The starting design is a 75-residue minibinder that lays two helices against a largely helical target, a Pseudomonas histidine kinase or one domain of it.

Target sequence: MSRNNIQQLQGTEAWYSLLQDRAALLANPGAHHSVLITEARKLYSGNTIDRDELSDMLEQADGALSYAVEALLDGHESD

Starting binder: MDRAEELILQALRNMGEFIAANFANASSHHHDDDDHHDHHHDDPEEDEEEMFMRRPFATFEYLADLLIRWEERRR

In silico complex, binder last:
């Protein structure tokens, strides 16, 4: 059971959990973005995802970074 | 410099380094044996250029501009 199927599900599922971890993202957006990029490329190198999935995940990582920057600027500007 | 600004500058620096590494890699391997300068087709090499270079660079430019405009409003 736990071998290939769970490893693939855990890999991609773990990645999306990282993507959605707003606390970690806002605490250090650059570092968190780098982790998202590095992990997505590892999944691609390991054949867990294909090129189209990699492109989509990298786009989502960039979107998360943009969101974090906008949130930091907006929250700080108010105070 | 405050904490939010420091984090954003670090993110921009990290992203710039990522993009630069991708350009260096592309230059040494994809510079081309094929003689295909025609970009009318959906070419996998063009998809990698988009995903690793053009799209991240556009994001980098957007965020840099956003920080600059934010700094101007603080005056």
């Amino acid at each position: 059971m736990s071998r290939n199927n769970i490893q693939q599900l855990q890999g991609t599922e773990a990645w999306y959990s990282l993507l959605q971890d707003r606390a970690a993202l806002l605490a250090n957006p650059g570092a968190h973005h780098s982790v998202l990029i590095t992990e997505a490329r590892k999944l691609y190198s390991g054949n867990t995802i294909d090129r189209d999935e990699l492109s989509d995940m990298l786009e989502q990582a960039d979107g998360a970074l943009s969101y974090a920057v906008e949130a930091l600027l907006d929250g700080h500007e108010s105070d | 410099m405050d904490r939010a600004e420091e984090l954003i500058l670090q993110a921009l620096r990290n992203m710039g380094e990522f993009i630069a590494a991708n350009f260096a890699n592309a230059s040494s391997h994809h510079h081309d044996d094929d003689d295909h300068h025609d970009h009318h087709h959906d070419d996998p090499e063009e998809d990698e250029e988009e995903m690793f270079m053009r799209r991240p660079f556009a994001t980098f430019e957007y965020l840099a501009d956003l920080l600059i405009r934010w700094e101007e409003r603080r005056r």

The binder's first helix rests Leu7, Ile8 and Met15 on a nonpolar stretch that includes the target's Leu65, Val69 and Leu72. Its second helix runs from Asp47, paired with target Arg51, through Met51 and Phe52, both on target Leu58, to Trp70 on target Leu73.

All structures and outcomes here are model predictions, untested by experiment. Each trial makes substitutions in the reference, the best binder so far.

## Trial 1: Ile8 and Met15

What does Ile8Val/Met15Leu do? It is predicted to strengthen binding greatly, and becomes the reference. Val8 keeps the target's Val69 and Leu73 but releases Leu72, which binder Ala4 picks up. Leu15 only grazes target Leu65, where methionine packed. These compact side chains may let the helix settle better, though the contacts don't explain so large a gain.

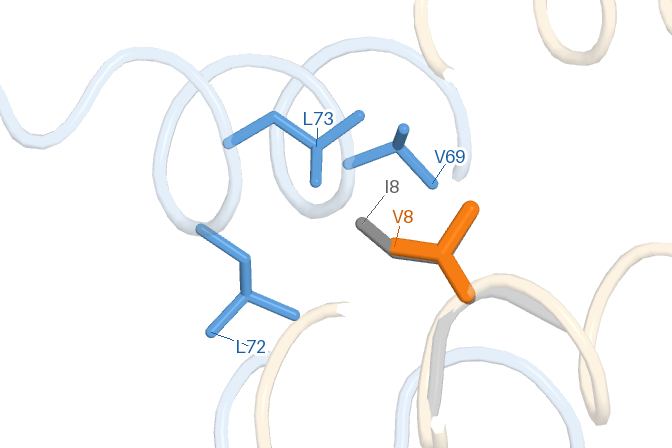
Ile8Val beside Val69, Leu72 and Leu73, with the old side chain gray, the new one orange and target residues blue. Throughout, dashed lines are the polar contacts of just the one model drawn; the description keeps to bonds found in a majority of the models.

## Trial 2: Pro44 and Pro56

How does Pro44Ala/Pro56Arg fare? Binding is predicted to weaken. Arg56 forms a salt bridge with target Asp62, which proline hardly reached. But the binder's Ala44, Asp47 and Met51 lose contacts with target Arg51, and a new bridge from binder Glu48 apparently fails to compensate.

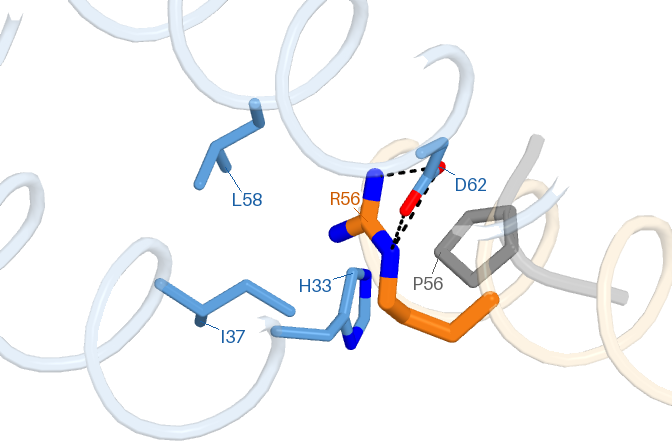
Pro56Arg with the target's His33, Ile37, Leu58 and Asp62.

## Trial 3: Phe52 and Leu66

And Phe52Val/Leu66Arg? This pair is predicted to diminish binding sharply. Phenylalanine lay against the target's Arg41 and Leu58, while the shorter valine just brushes Arg41. That lost packing may outweigh Arg66's new salt bridges to target Glu70 and Asp74.

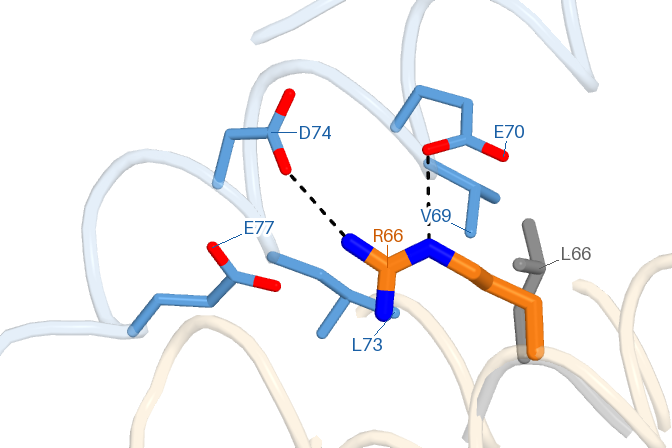
Leu66Arg with the target's Val69, Glu70, Leu73 and Asp74.

## Trial 4: Asp47 and Trp70

What follows from Asp47Ile/Trp70His? Much weaker binding is predicted. Ile47 still touches target Arg51 but has no charge to pair with it. His70 stays on target Leu73, without tryptophan's hydrogen bond to that residue's backbone. Either loss could be responsible.

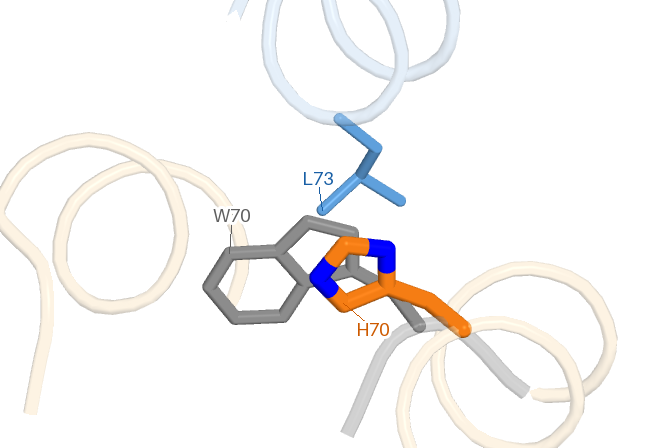
Trp70His beside target Leu73.

## Trial 5: Asn14 and Pro56

Does Asn14Asp/Pro56Arg help? It is predicted to weaken binding. Asp14, like the asparagine, only skims the target's Gly30 and Ala31. Arg56 bridges to target Glu59 and Asp62, but again binder Asp47 loses its salt bridge and Met51 slips off target Arg51 and Leu54.

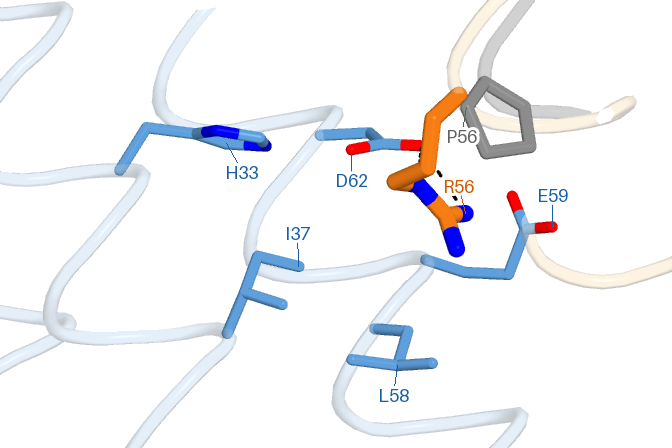
Pro56Arg with the target's Leu58, Glu59 and Asp62.

## Trial 6: Glu49 and Pro56

What about Glu49Leu/Pro56Arg? The pair is predicted to diminish binding. Neither residue at position 49 holds any lasting contact with the target. Arg56 reaches target Asp62, and the same contacts of binder Asp47 and Met51 disappear. Proline bends helices, so replacing it may shift this end of the binder.

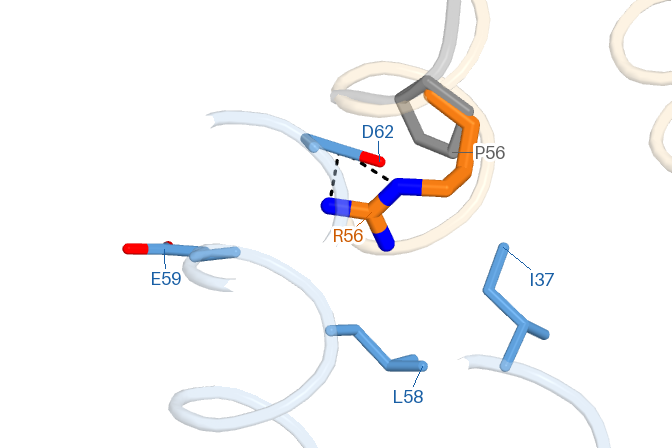
Pro56Arg near the target's Ile37, Leu58, Glu59 and Asp62.

## Trial 7: Pro44 and Arg55

Where does Pro44Arg/Arg55Trp lead? It is predicted to weaken binding severely. Arg44 leaves target Arg51 for target Tyr44 and Asn47. Trp55 finds several partners, including target Ile37 and Leu58, but gives up arginine's hydrogen bonds to target Ser55 and salt bridge to Glu59. The original polar network seems to suit this surface better.

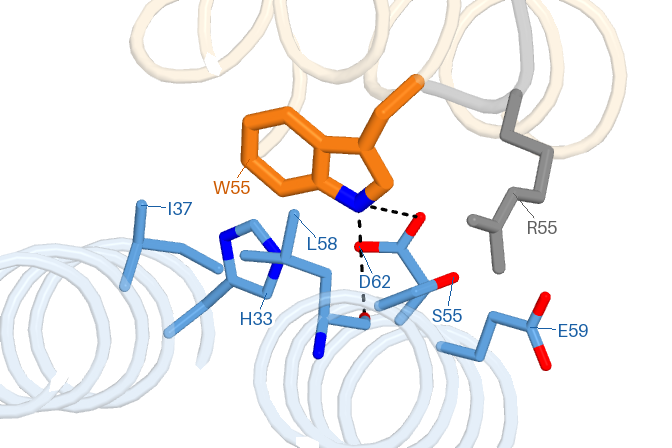
Arg55Trp among the target's Ile37, Ser55, Leu58, Glu59 and Asp62.

## Trial 8: Leu67 and Trp70

What comes of Leu67Tyr/Trp70Met? Binding is predicted to diminish. Position 67 remains at the fringe of target Leu73. Met70 packs on that leucine but cannot donate tryptophan's hydrogen bond to its backbone, a plausible cost that histidine also incurred.

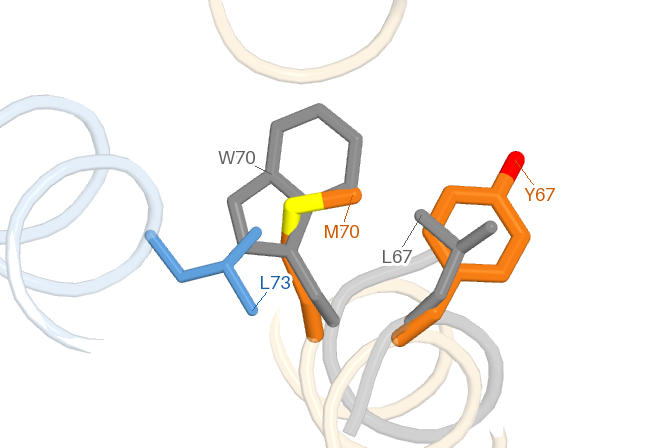
Trp70Met and Leu67Tyr beside target Leu73.

## Trial 9: Met51 and Leu67

How about Met51His/Leu67Val? These substitutions are predicted to weaken binding greatly. Methionine nestled among the target's Arg51, Leu54, Ser55 and Leu58, and the stiffer, more polar histidine holds none of them. Val67 stays marginal, making position 51 the likelier cause.

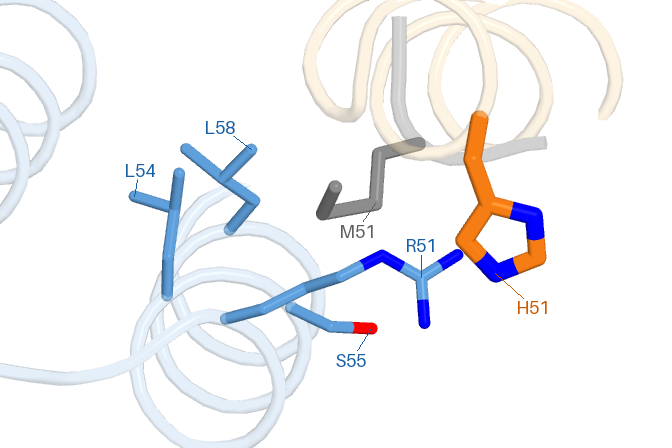
Met51His with the target's Arg51, Leu54, Ser55 and Leu58.

## Trial 10: Phe52 and Thr59

What does Phe52Val/Thr59Arg bring? It is predicted to diminish binding steeply. Arg59 keeps threonine's contact with target Asp62 and adds a hydrogen bond to target Ser66. Val52 again loses target Leu58, and this second large drop suggests the position needs a bigger side chain.

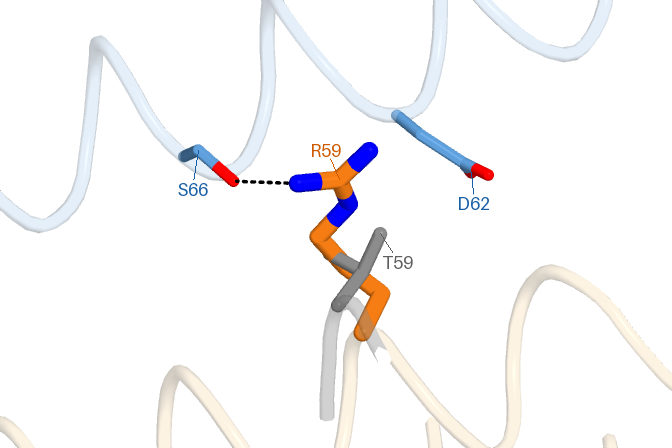
Thr59Arg with the target's Asp62 and Ser66.

## Trial 11: Pro44 and Met51

Is Pro44Glu/Met51Ile an improvement? The pair is predicted to weaken binding. Glu44 touches target Arg51, as proline did, without forming a salt bridge. Ile51 retains target Ser55 and Leu58 but misses Arg51 and Leu54, suggesting that methionine's reach matters alongside its nonpolar character.

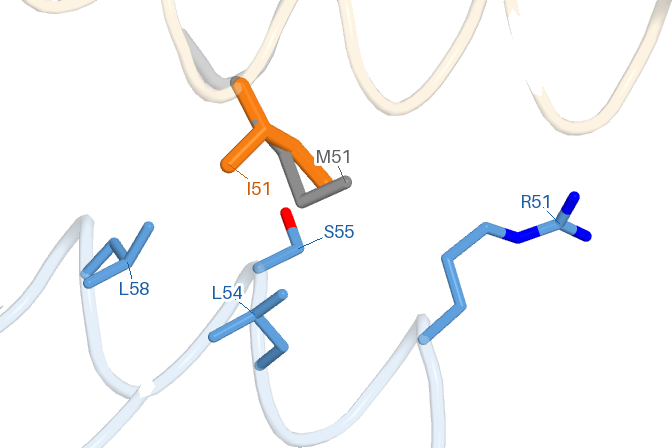
Met51Ile with the target's Arg51, Leu54, Ser55 and Leu58.

## Trial 12: Tyr62 and Leu63

What happens with Tyr62Lys/Leu63Phe? Binding is predicted to weaken markedly. Tyrosine hydrogen-bonded to target Glu70, whereas lysine finds no stable partner despite its complementary charge. Phe63 keeps target Leu65 and Val69 but loses Ser66. Binder Arg55 also loses its bridge to target Glu59, so the disturbance appears to spread.

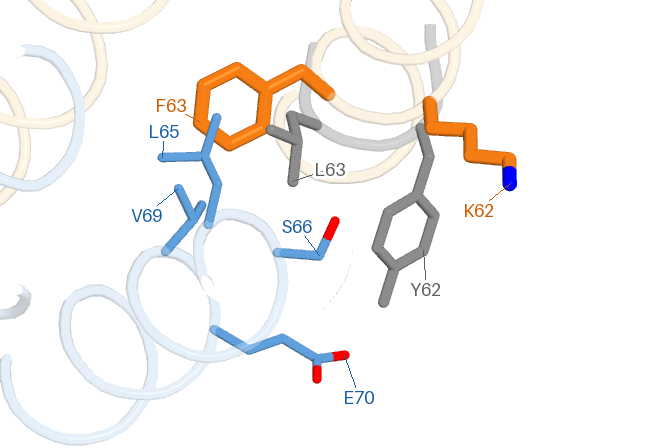
Leu63Phe and Tyr62Lys with the target's Leu65, Ser66, Val69 and Glu70.

## Trial 13: Phe18 and Phe52

Does Phe18His/Phe52Tyr shift the balance? It is predicted to leave binding about unchanged, so the reference stays. His18 keeps target Ile37 and adds a hydrogen bond to target Ser34. Tyr52 preserves the packing on target Arg41 and Leu58, consistent with an aromatic ring being what counts there.

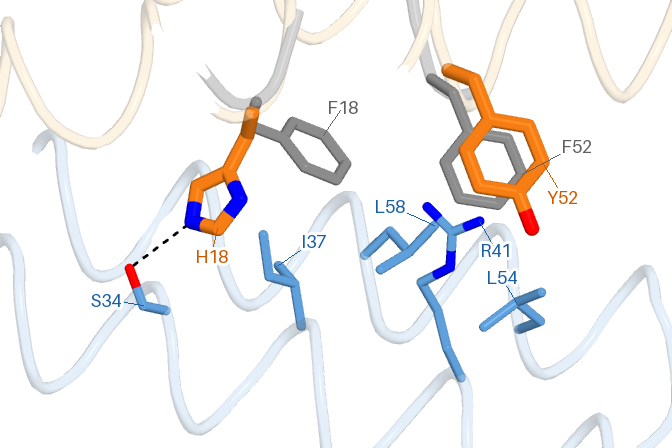
Phe52Tyr and Phe18His with the target's Ser34, Ile37, Arg41 and Leu58.

## Trial 14: Ala4 and Pro56

What is the effect of Ala4Tyr/Pro56Tyr? It is predicted to diminish binding greatly, and the binder's placement becomes too uncertain to read contacts. Ala4 sat against target Leu72, so a ring may crowd that spot, while losing Pro56 may reshape the second helix.

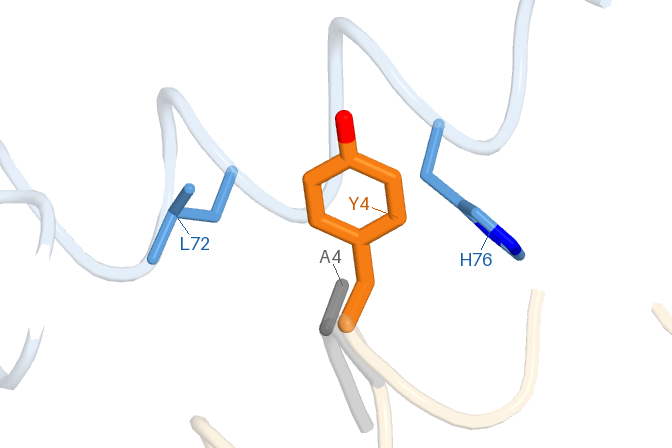
Ala4Tyr near the target's Leu72 and His76.

## Trial 15: Thr59 and Leu63

And Thr59Val/Leu63Lys? Far weaker binding is predicted, with no reliable binding arrangement. Valine removes a hydroxyl beside target Asp62, and lysine brings a charge to where leucine met target Leu65 and Val69. Both look chemically unfavorable, but their shares can't be separated.

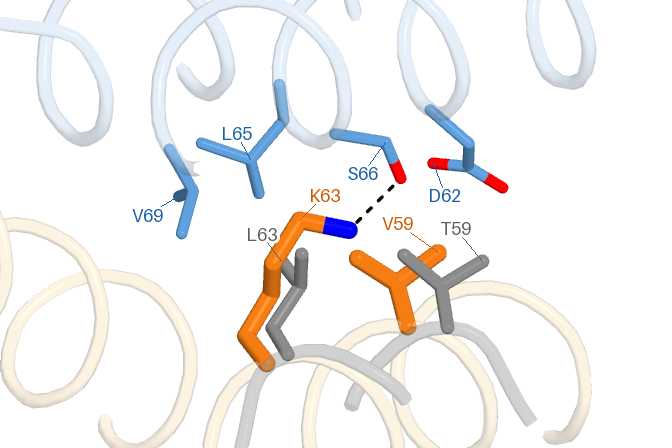
Leu63Lys and Thr59Val with the target's Asp62, Leu65, Ser66 and Val69.

## Trial 16: Asn25 and Thr59

How does Asn25Arg/Thr59Gln do? It is predicted to boost binding, and becomes the reference. Longer than threonine, Gln59 hydrogen-bonds to target Ser66 and the backbone of target Asp62. Arg25, replacing an asparagine with no lasting contact, sits near the like-charged target Arg41. Glutamine seems the likelier contributor, though neither substitution is tried alone.

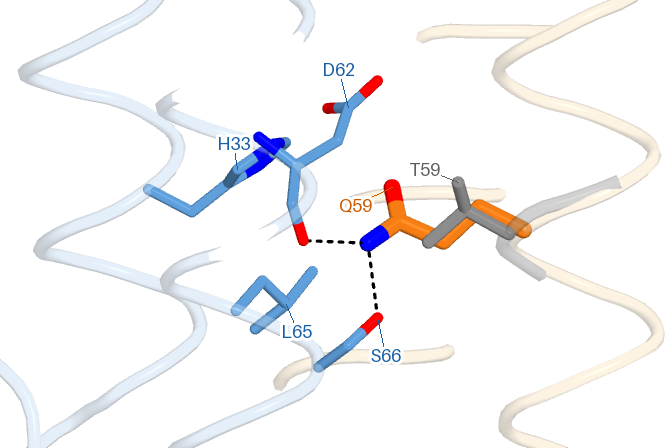
Thr59Gln with the target's His33, Asp62, Leu65 and Ser66.

## Trial 17: Asp47 and Tyr62

What results from Asp47His/Tyr62Ser? The pair is predicted to weaken binding heavily. His47 relieves a like-charge approach to target Asp52 but forfeits the salt bridge to target Arg51. Ser62 seems too short to make tyrosine's hydrogen bond to target Glu70.

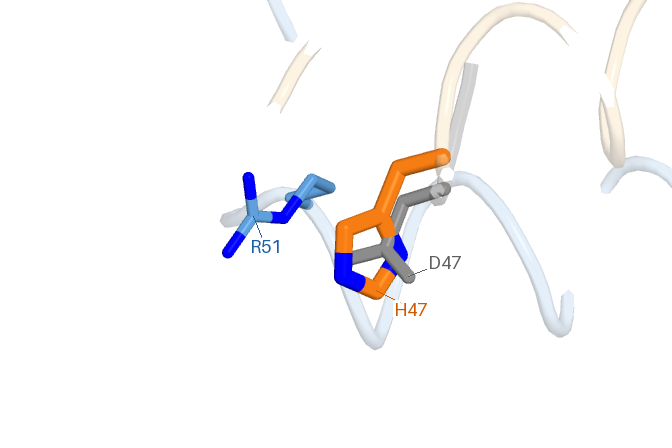
Asp47His beside target Arg51.

## Trial 18: Pro56 and Leu66

What does Pro56Arg/Leu66Arg yield? Binding is predicted to diminish. Replacing residues with little target contact, Arg56 bridges to target Asp62, and Arg66 to target Glu70 and Asp74. Yet binder Asp47 loses target Arg51, as in every trial with Arg56, and the new bridges apparently don't repay that.

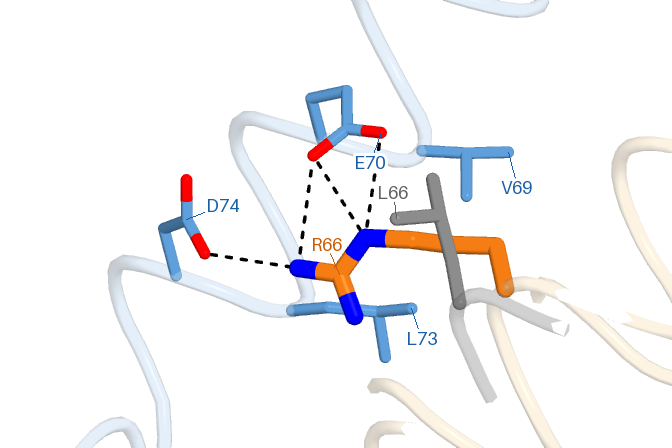
Leu66Arg near the target's Val69, Glu70, Leu73 and Asp74.

## Trial 19: Asn14 and Phe18

How does Asn14Asp/Phe18Ile turn out? It is predicted to strengthen binding, and is carried forward. Asp14 packs on target Gly30, and the position's backbone hydrogen bond moves from Gly30 to Ala31. Ile18 rests on target Ser34, where phenylalanine touched Ile37. The fit may be snugger, but neither substitution can claim the credit alone.

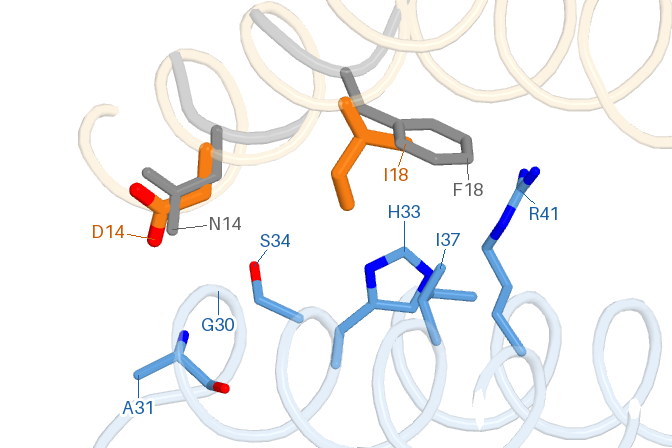
Asn14Asp and Phe18Ile with the target's Gly30, Ala31, Ser34 and Ile37.

## What the predictions favor

The best design carries Ile8Val/Asn14Asp/Met15Leu/Phe18Ile/Asn25Arg/Thr59Gln. It is predicted to bind far more strongly than the start, with a confidently modelled interface.

Final binder: MDRAEELVLQALRDLGEIIAANFARASSHHHDDDDHHDHHHDDPEEDEEEMFMRRPFAQFEYLADLLIRWEERRR

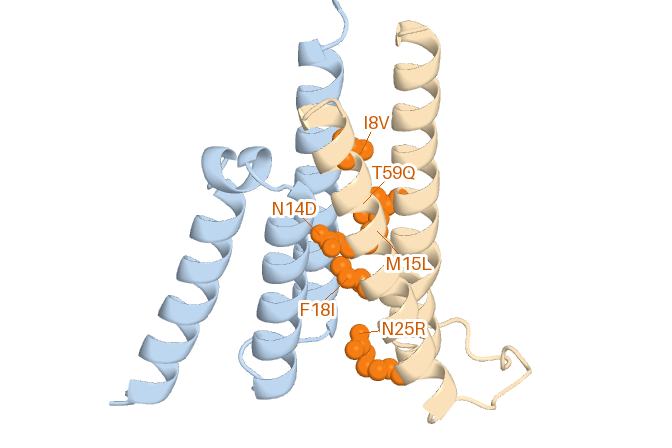
The final complex, with the target pale blue, the binder pale orange and side chains that differ from the start as orange spheres.

On the binder's first helix, the predictions favor compact side chains: Ala4 and Val8 against the target's leucine-rich patch, Leu15, and Asp14 with Ile18 along target Gly30 to Ser34.

The second helix appears to carry most of the interface. Around target Leu58, the predictions favor a long, flexible methionine at binder position 51 and an aromatic ring at 52, with leucine at 63 against target Leu65 and Val69. They also favor well-placed polar partners: Asp47 for target Arg51, Arg55 for target Ser55 and Glu59, Gln59 for target Asp62 and Ser66, Tyr62 for target Glu70, and Trp70 for the backbone of target Leu73.

Since substitutions come in pairs, each preference is an inference. The predictions argue against replacing the binder's Pro56, shrinking Phe52 to valine, putting a charge at position 63, or adding salt bridges at the expense of established contacts.